A nanobody against a RelE/ParE family toxin

The starting design was a nanobody lying across a mostly helical face of its target, a RelE/ParE family toxin of a type II toxin-antitoxin system from the DPANN group. All structures and binding effects described here came from computation rather than measurement.

Target sequence: MSYQLKWSNLALESLEKLPFEIAERILKKLDQVKENPKHFIEGLVGLDFKKVRVGDYRVLVDLLENEKIIAIRDLGHRKNIYKKYKTD

Starting nanobody, numbered sequentially along the chain: QVQLQESGGGLVQPGGSLRLSCIASGRTAFIYAMGWFRQVPGKERTFVSGIGRRSGRTYYVNSVKGRFTISRDRAKNTVYLQMNSLKPEDTAVYYCAAGLIDPSGWYWGQGTQVTVSS

A model of the two together, with the target as the first chain:
């Protein structure tokens, strides 16, 4: 049974800022993730959401197992994406 | 399913201008990008210009920078390509394209002919 993707507006905006070739790779990866989310979705130390790796990029997600939903919070380059989610 | 309708092609002299339009209909909520590709008979389609649907970020192939401008009408799912200083090398069928998030992939219109000739 395949999961459904739910995209935040922030994640869509982030996707749209990427070169189209990279955006396409991310989207194709997410097609695979829907079929086997636990194989691809990894936890994050110190954060309550999870990630999917796509080359040098990270897709930040919540996995809602009861609803069969992968909620896409944001995405970006691994060097930059976590800066938004640090609290001082 | 997304349907794309191009318009605005035609015959123009070198140095002239044309404005292409494309209206998207159907599952437009899934579009993340729209743009234009072009094709000369016997060759592959090549990228010309694109625009992020929500971000408005624009992209151009080097050969059209400074001559072509992509823009959008956010309210009508419409994208435009203003083509100035046209050259015979710009002669091609121009295809509107939309990139969708789910199912992922690029979808194409029927194309509109642009001919730049004396």
């Amino acid at each position: 049974m395949s999961y459904q993707l739910k995209w935040s507006n922030l994640a869509l905006e982030s996707l749209e800022k990427l070169p189209f070739e990279i955006a396409e790779r991310i989207l194709k990866k997410l097609d695979q993730v829907k079929e086997n989310p636990k194989h691809f979705i990894e936890g994050l130390v110190g954060l309550d959401f999870k990630k999917v790796r796509v080359g040098d990029y990270r897709v930040l997600v919540d996995l809602l197992e009861n609803e069969k939903i992968i909620a896409i919070r944001d995405l970006g380059h691994r060097k930059n994406i976590y800066k938004k989610y640090k609290t001082d | 399913q997304v349907q794309l309708q191009e318009s605005g092609g035609g015959l123009v002299q070198p140095g002239g201008s044309l404005r292409l339009s494309c209206i998207a209909s159907g599952r437009t909520a899934f579009i993340y990008a729209m743009g234009w590709f072009r094709q000369v008979p016997g060759k592959e389609r090549t990228f010309v210009s694109g625009i992020g649907r929500r971000s408005g970020r624009t992209y151009y192939v080097n050969s059209v920078k400074g001559r072509f401008t992509i823009s959008r009408d956010r309210a009508k799912n419409t994208v435009y390509l203003q083509m100035n200083s046209l050259k015979p090398e710009d002669t091609a069928v121009y295809y509107c394209a939309a990139g969708l998030i789910d199912p992922s992939g690029w979808y194409w219109g029927q194309g509109t002919q642009v001919t730049v000739s004396s």

Tyr32 of CDR1 lay against the toxin's Leu15, Glu16, Ala23 and Leu27, while CDR2 gathered around toxin Glu16. The nanobody's Ala33, Phe47, Tyr59 and Trp106 surrounded toxin Phe20. In CDR3, Ile101 covered the toxin's Trp7, Leu12 and Leu27, Asp102 paired with its Lys34, and Ser104 hydrogen-bonded to its Asp31. Each candidate was made from, and compared with, the best design so far, called the template.

The first candidate had leucine in place of Gly52 in CDR2 and methionine in place of Leu100 in CDR3. The modelled interface improved. Leu52 rested against toxin Glu16, which glycine had only grazed, while position 100 stayed peripheral. Filling space beside Glu16 is the likelier explanation, though the replacements were not separated. Both entered the template.

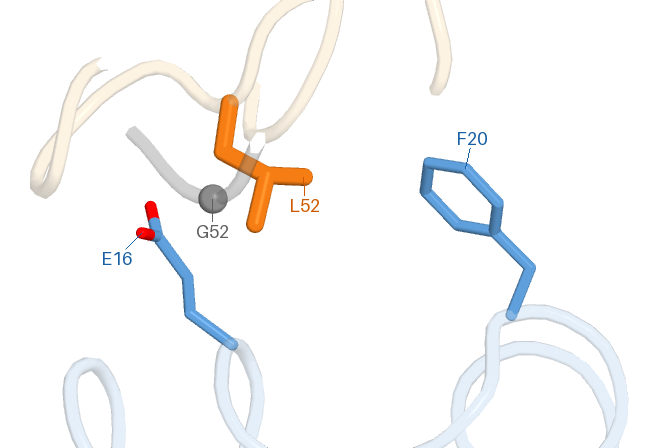
Leucine in place of Gly52 beside toxin Glu16 and Phe20, with the old side chain gray, the new one orange and target residues blue. Only one of the repeated predictions is pictured each time, with dashes for its possible hydrogen bonds; the text goes by what most predictions agree on, which may be fewer bonds.

Next came phenylalanine in place of Tyr32, valine in place of Met100 and lysine in place of Pro103 in CDR3. This candidate scored far below the template. Tyr32 had lain on toxin Phe20 and Leu27, and the other two had made only glancing contact. The new complex could not be modelled reliably, so contacts offer no explanation.

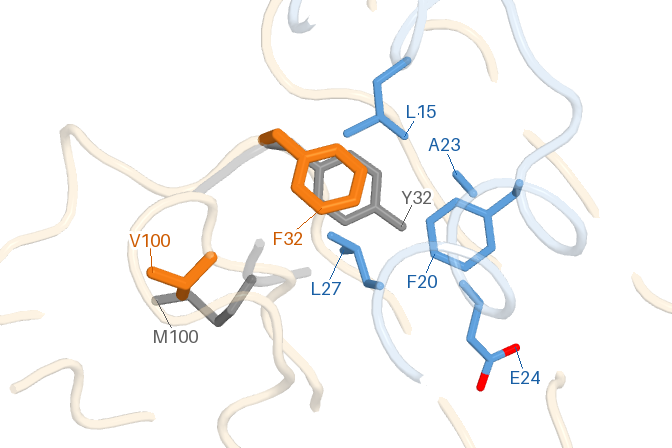
Phenylalanine in place of Tyr32 and valine in place of Met100, with toxin Leu15, Phe20 and Leu27.

Tryptophan in place of Arg53 in CDR2, with arginine in place of Pro103, was predicted to diminish binding. Both positions stayed at the margin of the interface, but CDR3 rearranged: Ile101 left toxin Leu27 for Leu12, and Asp102 came off toxin Leu5. The cost may have lain in loop shape.

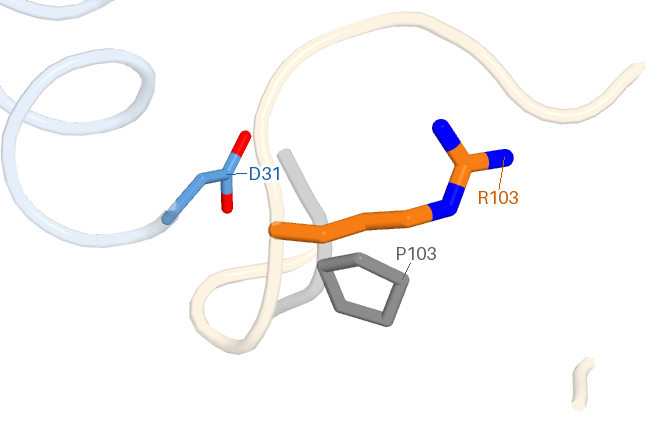
Arginine in place of Pro103, near toxin Asp31.

Serine in place of Pro103, on its own, was computed to be strongly unfavorable. Neither residue did more than brush the toxin around Asp31, yet the same rearrangement of Ile101 and Asp102 appeared. Proline restricts the backbone, and I infer that it held CDR3 in a shape suited to this surface.

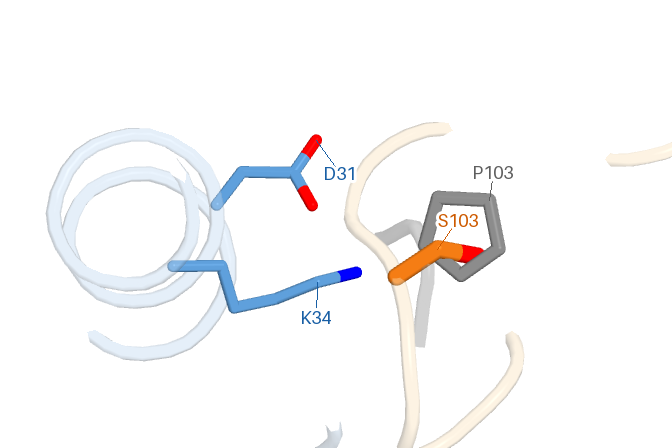
Serine in place of Pro103, with toxin Asp31 and Lys34.

With leucine in place of Ile101 and serine in place of Asp102, the candidate scored level with the template and was not adopted. Leu101 kept the toxin's Trp7 and Leu27 and added Leu12. Ser102 traded the salt bridge to toxin Lys34 for a hydrogen bond, but also removed a negative charge near toxin Asp31. Gains and losses may have cancelled.

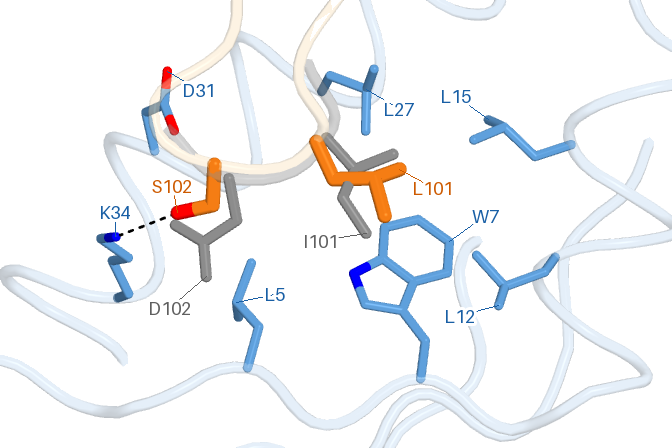
Leucine in place of Ile101 and serine in place of Asp102, with toxin Trp7, Leu12, Leu27 and Lys34.

Arginine in place of Ser104 was expected to give a much weaker binder. Serine had nestled against toxin Leu27 and bonded to Asp31 through both side chain and backbone. Arginine might seem a natural partner for that aspartate, but no dependable binding arrangement emerged. The site was probably too tight for it.

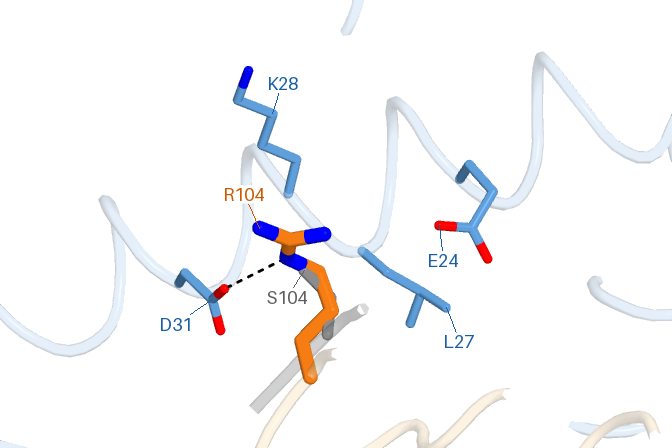
Arginine in place of Ser104, with toxin Leu27, Lys28 and Asp31.

Leucine in place of Gly99, in CDR3, was predicted to boost binding. Glycine had made no lasting contact, whereas leucine reached both Phe20 and Leu27 of the toxin, presumably burying hydrophobic surface that had gone unused. Nearby, the nanobody's Tyr32 and Ser104 gained hydrogen bonds to the toxin backbone. Leu99 joined the template.

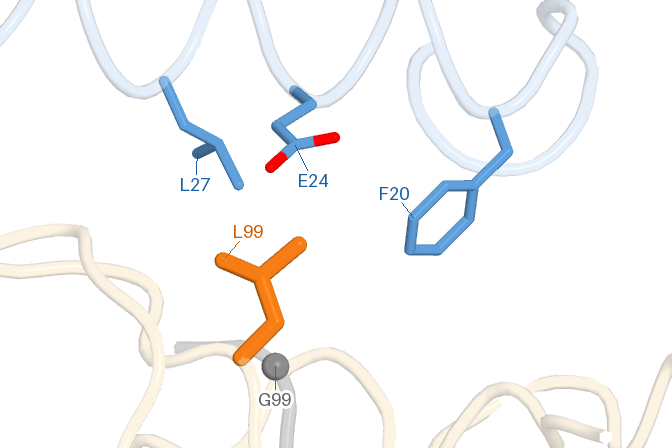
Leucine in place of Gly99, with toxin Phe20, Glu24 and Leu27.

The modelled interface deteriorated with serine in place of Ala33 in CDR1 and serine in place of Pro103. Ser33 still touched toxin Phe20, as alanine had. In CDR3, however, Asp102 lost its salt bridge to toxin Lys34 and Ser104 its bond to the backbone of toxin Leu27, consistent with the earlier cost of removing the proline.

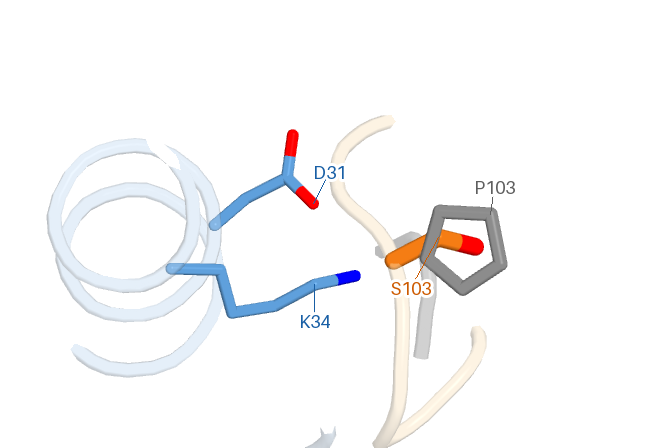
Serine in place of Pro103, beside toxin Asp31 and Lys34.

A candidate with asparagine in place of Asp102 and glycine in place of Ser104 scored well below the template. Asn102 kept a hydrogen bond to toxin Lys34 without the charge pairing, and Gly104 gave up serine's bonds to toxin Leu27 and Asp31. Loosening two neighboring polar anchors together probably cost more than easing the repulsion from Asp31 returned.

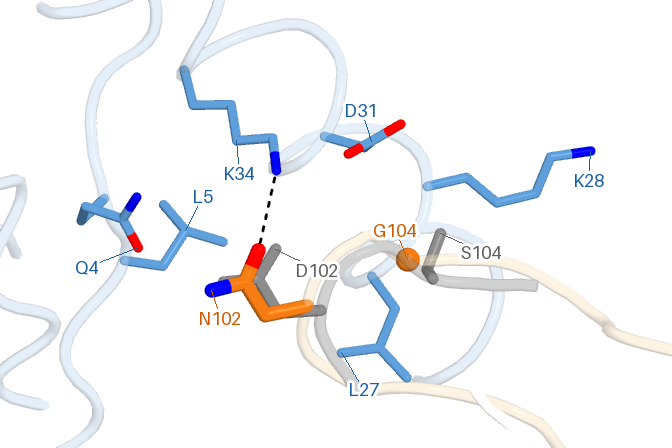
Asparagine in place of Asp102 and glycine in place of Ser104, with toxin Leu27, Asp31 and Lys34.

Phenylalanine in place of Tyr32, serine in place of Ala33 and leucine in place of Ile101 together left predicted binding essentially unchanged. Phe32 lost the hydrogen bond to the backbone of toxin Leu15 but kept the ring's packing, Ser33 stayed on toxin Phe20, and Leu101 added toxin Leu12 to Trp7. Similar shapes apparently did similar work, and the template stood.

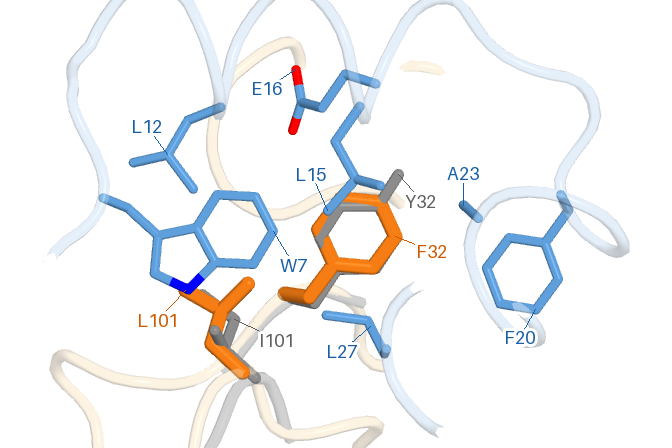
Phenylalanine in place of Tyr32 and leucine in place of Ile101, with toxin Trp7, Leu12, Leu15 and Phe20.

Serine in place of Asp102, paired with leucine in place of Pro103, was computed to be markedly unfavorable. The salt bridge to toxin Lys34 vanished with no hydrogen bond to replace it, Leu103 hardly reached the toxin, and CDR2 lost backbone bonds to toxin Glu16. Since Ser102 had been tolerated alongside Leu101, suspicion falls mainly on losing the proline.

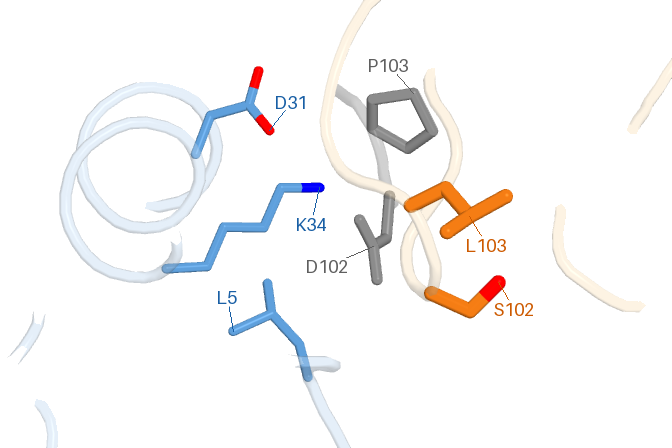
Serine in place of Asp102 and leucine in place of Pro103, with toxin Leu5, Asp31 and Lys34.

Another candidate carried glutamate in place of Ser55 and phenylalanine in place of Tyr59, both in CDR2, with serine in place of Leu99. The modelled interface deteriorated sharply. Glu55 put a negative charge beside toxin Glu16, where serine's hydroxyl had made a hydrogen bond. Phe59 came away from toxin Phe20, and Ser99 lost leucine's hold on Phe20 and Leu27. Any of these could have contributed.

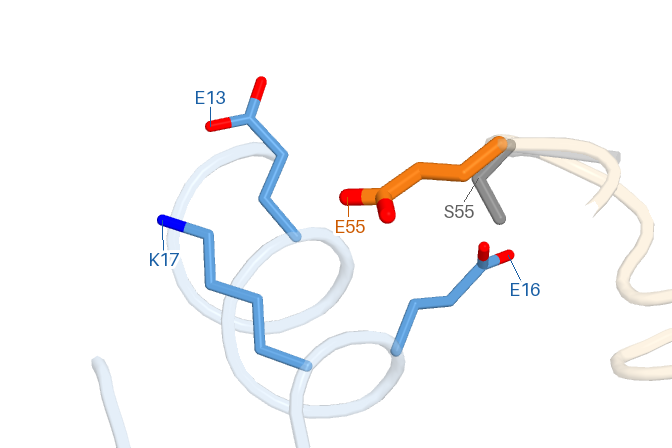
Glutamate in place of Ser55, with toxin Glu13, Glu16 and Lys17.

Glycine in place of Ser104, this time alone, scored below the template. Serine's hydrogen bonds to toxin Leu27 and Asp31 disappeared, and across the interface the nanobody's Arg54 and Ser55 lost bonds to toxin Glu16. In this loop, the serine seems to have helped seat the whole nanobody.

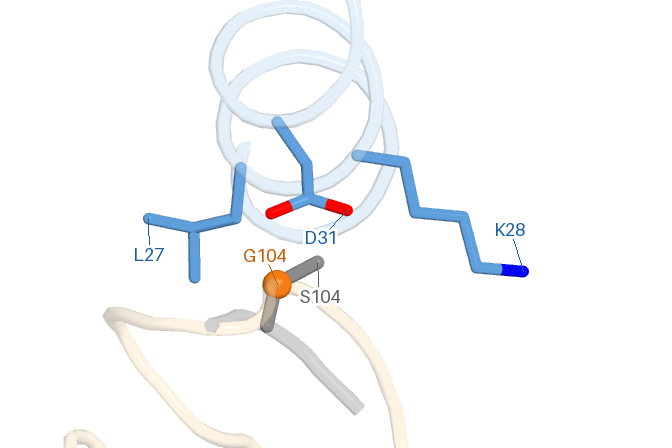
Glycine in place of Ser104, with toxin Leu27, Lys28 and Asp31.

Glutamine in place of Arg57 in CDR2, histidine in place of Leu99 and arginine in place of Trp106 in CDR3 were expected to make a weaker binder. Gln57 lost arginine's bond to the backbone of toxin Glu16. His99 and Arg106 both engaged toxin Glu24, the latter through a salt bridge, but position 99 let go of toxin Leu27 and position 106 of Phe20. The new polar contacts apparently did not repay those losses.

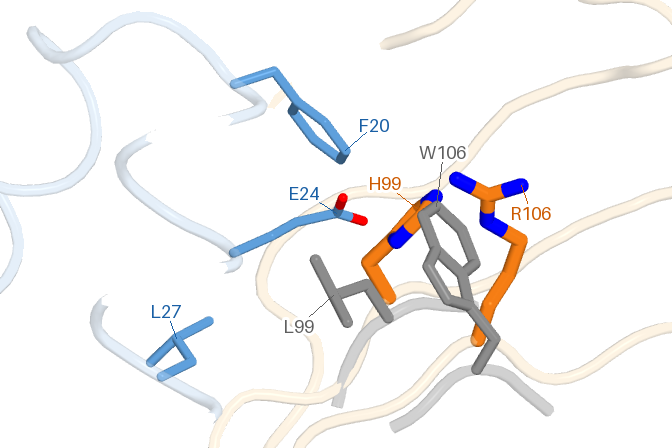
Histidine in place of Leu99 and arginine in place of Trp106, with toxin Phe20, Glu24 and Leu27.

Proline in place of Arg54 in CDR2, histidine in place of Arg57 and glutamate in place of Asp102 were predicted to diminish binding greatly. Both arginines had bonded to toxin Glu16, and Asp102 to toxin Lys34. Proline cannot donate a backbone hydrogen bond and may have distorted CDR2, but the modelled complex was too uncertain to assign a cause.

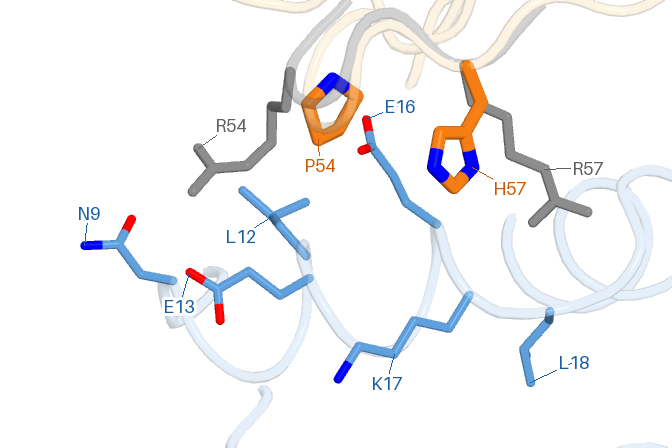
Proline in place of Arg54 and histidine in place of Arg57, laid onto the template's pose, with toxin Leu12, Glu13 and Glu16.

Phenylalanine in place of Tyr32, by itself, scored about the same as the template, which was retained. The bond to the backbone of toxin Leu15 and the contact with Phe20 went, but the ring still covered the toxin's Leu15, Glu16, Ala23 and Leu27. The hydroxyl therefore looked dispensable.

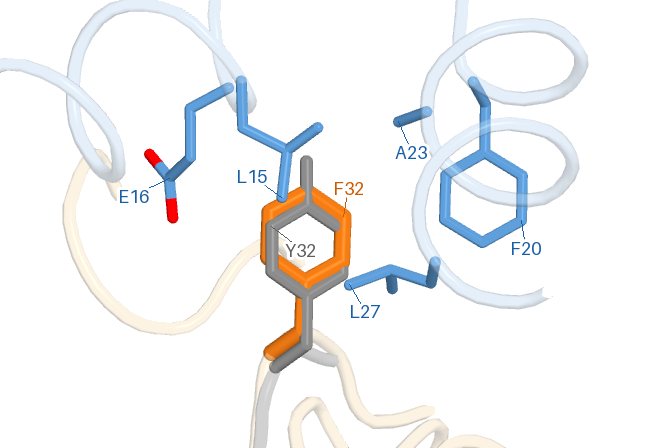
Phenylalanine in place of Tyr32, with toxin Leu15, Glu16, Phe20, Ala23 and Leu27.

Three adjacent CDR3 replacements followed: glycine in place of Ser104, lysine in place of Gly105 and tyrosine in place of Trp106. The combination was computed to be favorable. Gly104 kept a backbone bond to toxin Asp31, and Lys105 just reached that residue, perhaps adding some charge attraction. Tyr106 gave up tryptophan's contact with toxin Phe20, but kept a hydrogen bond to Glu24 and now lay against it. Since Gly104 alone had been unfavorable, its new neighbors presumably compensated or changed how the loop sat. All three were carried forward.

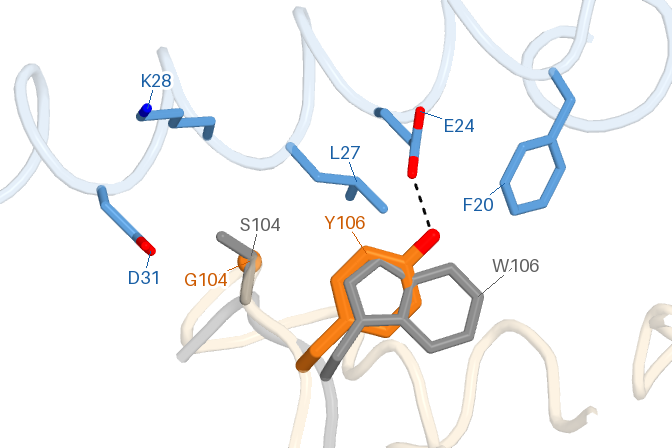
Glycine in place of Ser104 and tyrosine in place of Trp106, with toxin Phe20, Glu24 and Asp31.

With valine in place of Tyr106, the modelled interface deteriorated. The short side chain scarcely reached toxin Glu24, losing both the packing and the hydrogen bond, and CDR2 shed bonds to toxin Glu16. This suggests that position 106 needed length and a hydrogen-bond donor.

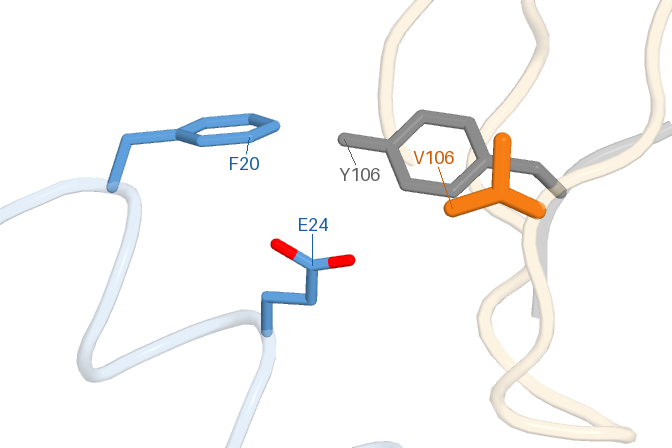
Valine in place of Tyr106, with toxin Phe20 and Glu24.

Phenylalanine in place of both Leu99 and Asp102 was expected to yield a far weaker binder. Phe99 touched more of the toxin than leucine had, adding Glu24 and Lys28, while Phe102 merely leaned on toxin Lys34 where aspartate had formed a salt bridge. Crowding at 99 or the loss of a polar partner for Lys34 could be responsible.

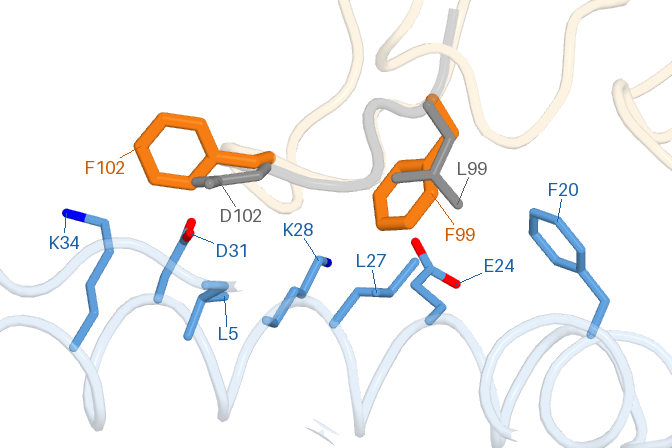
Phenylalanine in place of Leu99 and of Asp102, with toxin Phe20, Glu24, Leu27, Lys28 and Lys34.

The best design overall thus carried Leu52, Leu99, Met100, Gly104, Lys105 and Tyr106. It scored far above the starting nanobody, and its interface was predicted with confidence.

Final sequence: QVQLQESGGGLVQPGGSLRLSCIASGRTAFIYAMGWFRQVPGKERTFVSGILRRSGRTYYVNSVKGRFTISRDRAKNTVYLQMNSLKPEDTAVYYCAALMIDPGKYYWGQGTQVTVSS

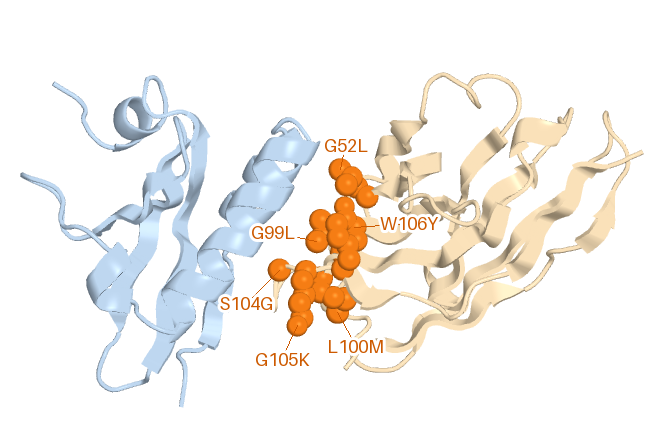
The final complex, with the toxin pale blue, the nanobody pale orange and side chains that differ from the start as orange spheres.

Against this toxin, the predictions favor covering the hydrophobic patch around its Phe20 and Leu27. On the nanobody, that means an aromatic ring at 32, a small residue at 33, tyrosine at 59 and leucine at 99, with isoleucine or leucine at 101 reaching toward toxin Trp7 and Leu12. Around toxin Glu16, they favor Leu52 for packing and Arg54 and Ser55 for hydrogen bonds, with Arg54 also pairing with toxin Glu13. Along CDR3 they favor a small polar partner for toxin Lys34 at 102, proline at 103, and tyrosine at 106 against toxin Glu24. Position 104 should stay small, either serine or glycine accompanied by Lys105 and Tyr106. The predictions argue against replacing Pro103, adding bulk at 104 or shortening 106 to valine. Less certainly, because these changes came in combinations, they also discourage negative charge beside toxin Glu16 and polar side chains at 99.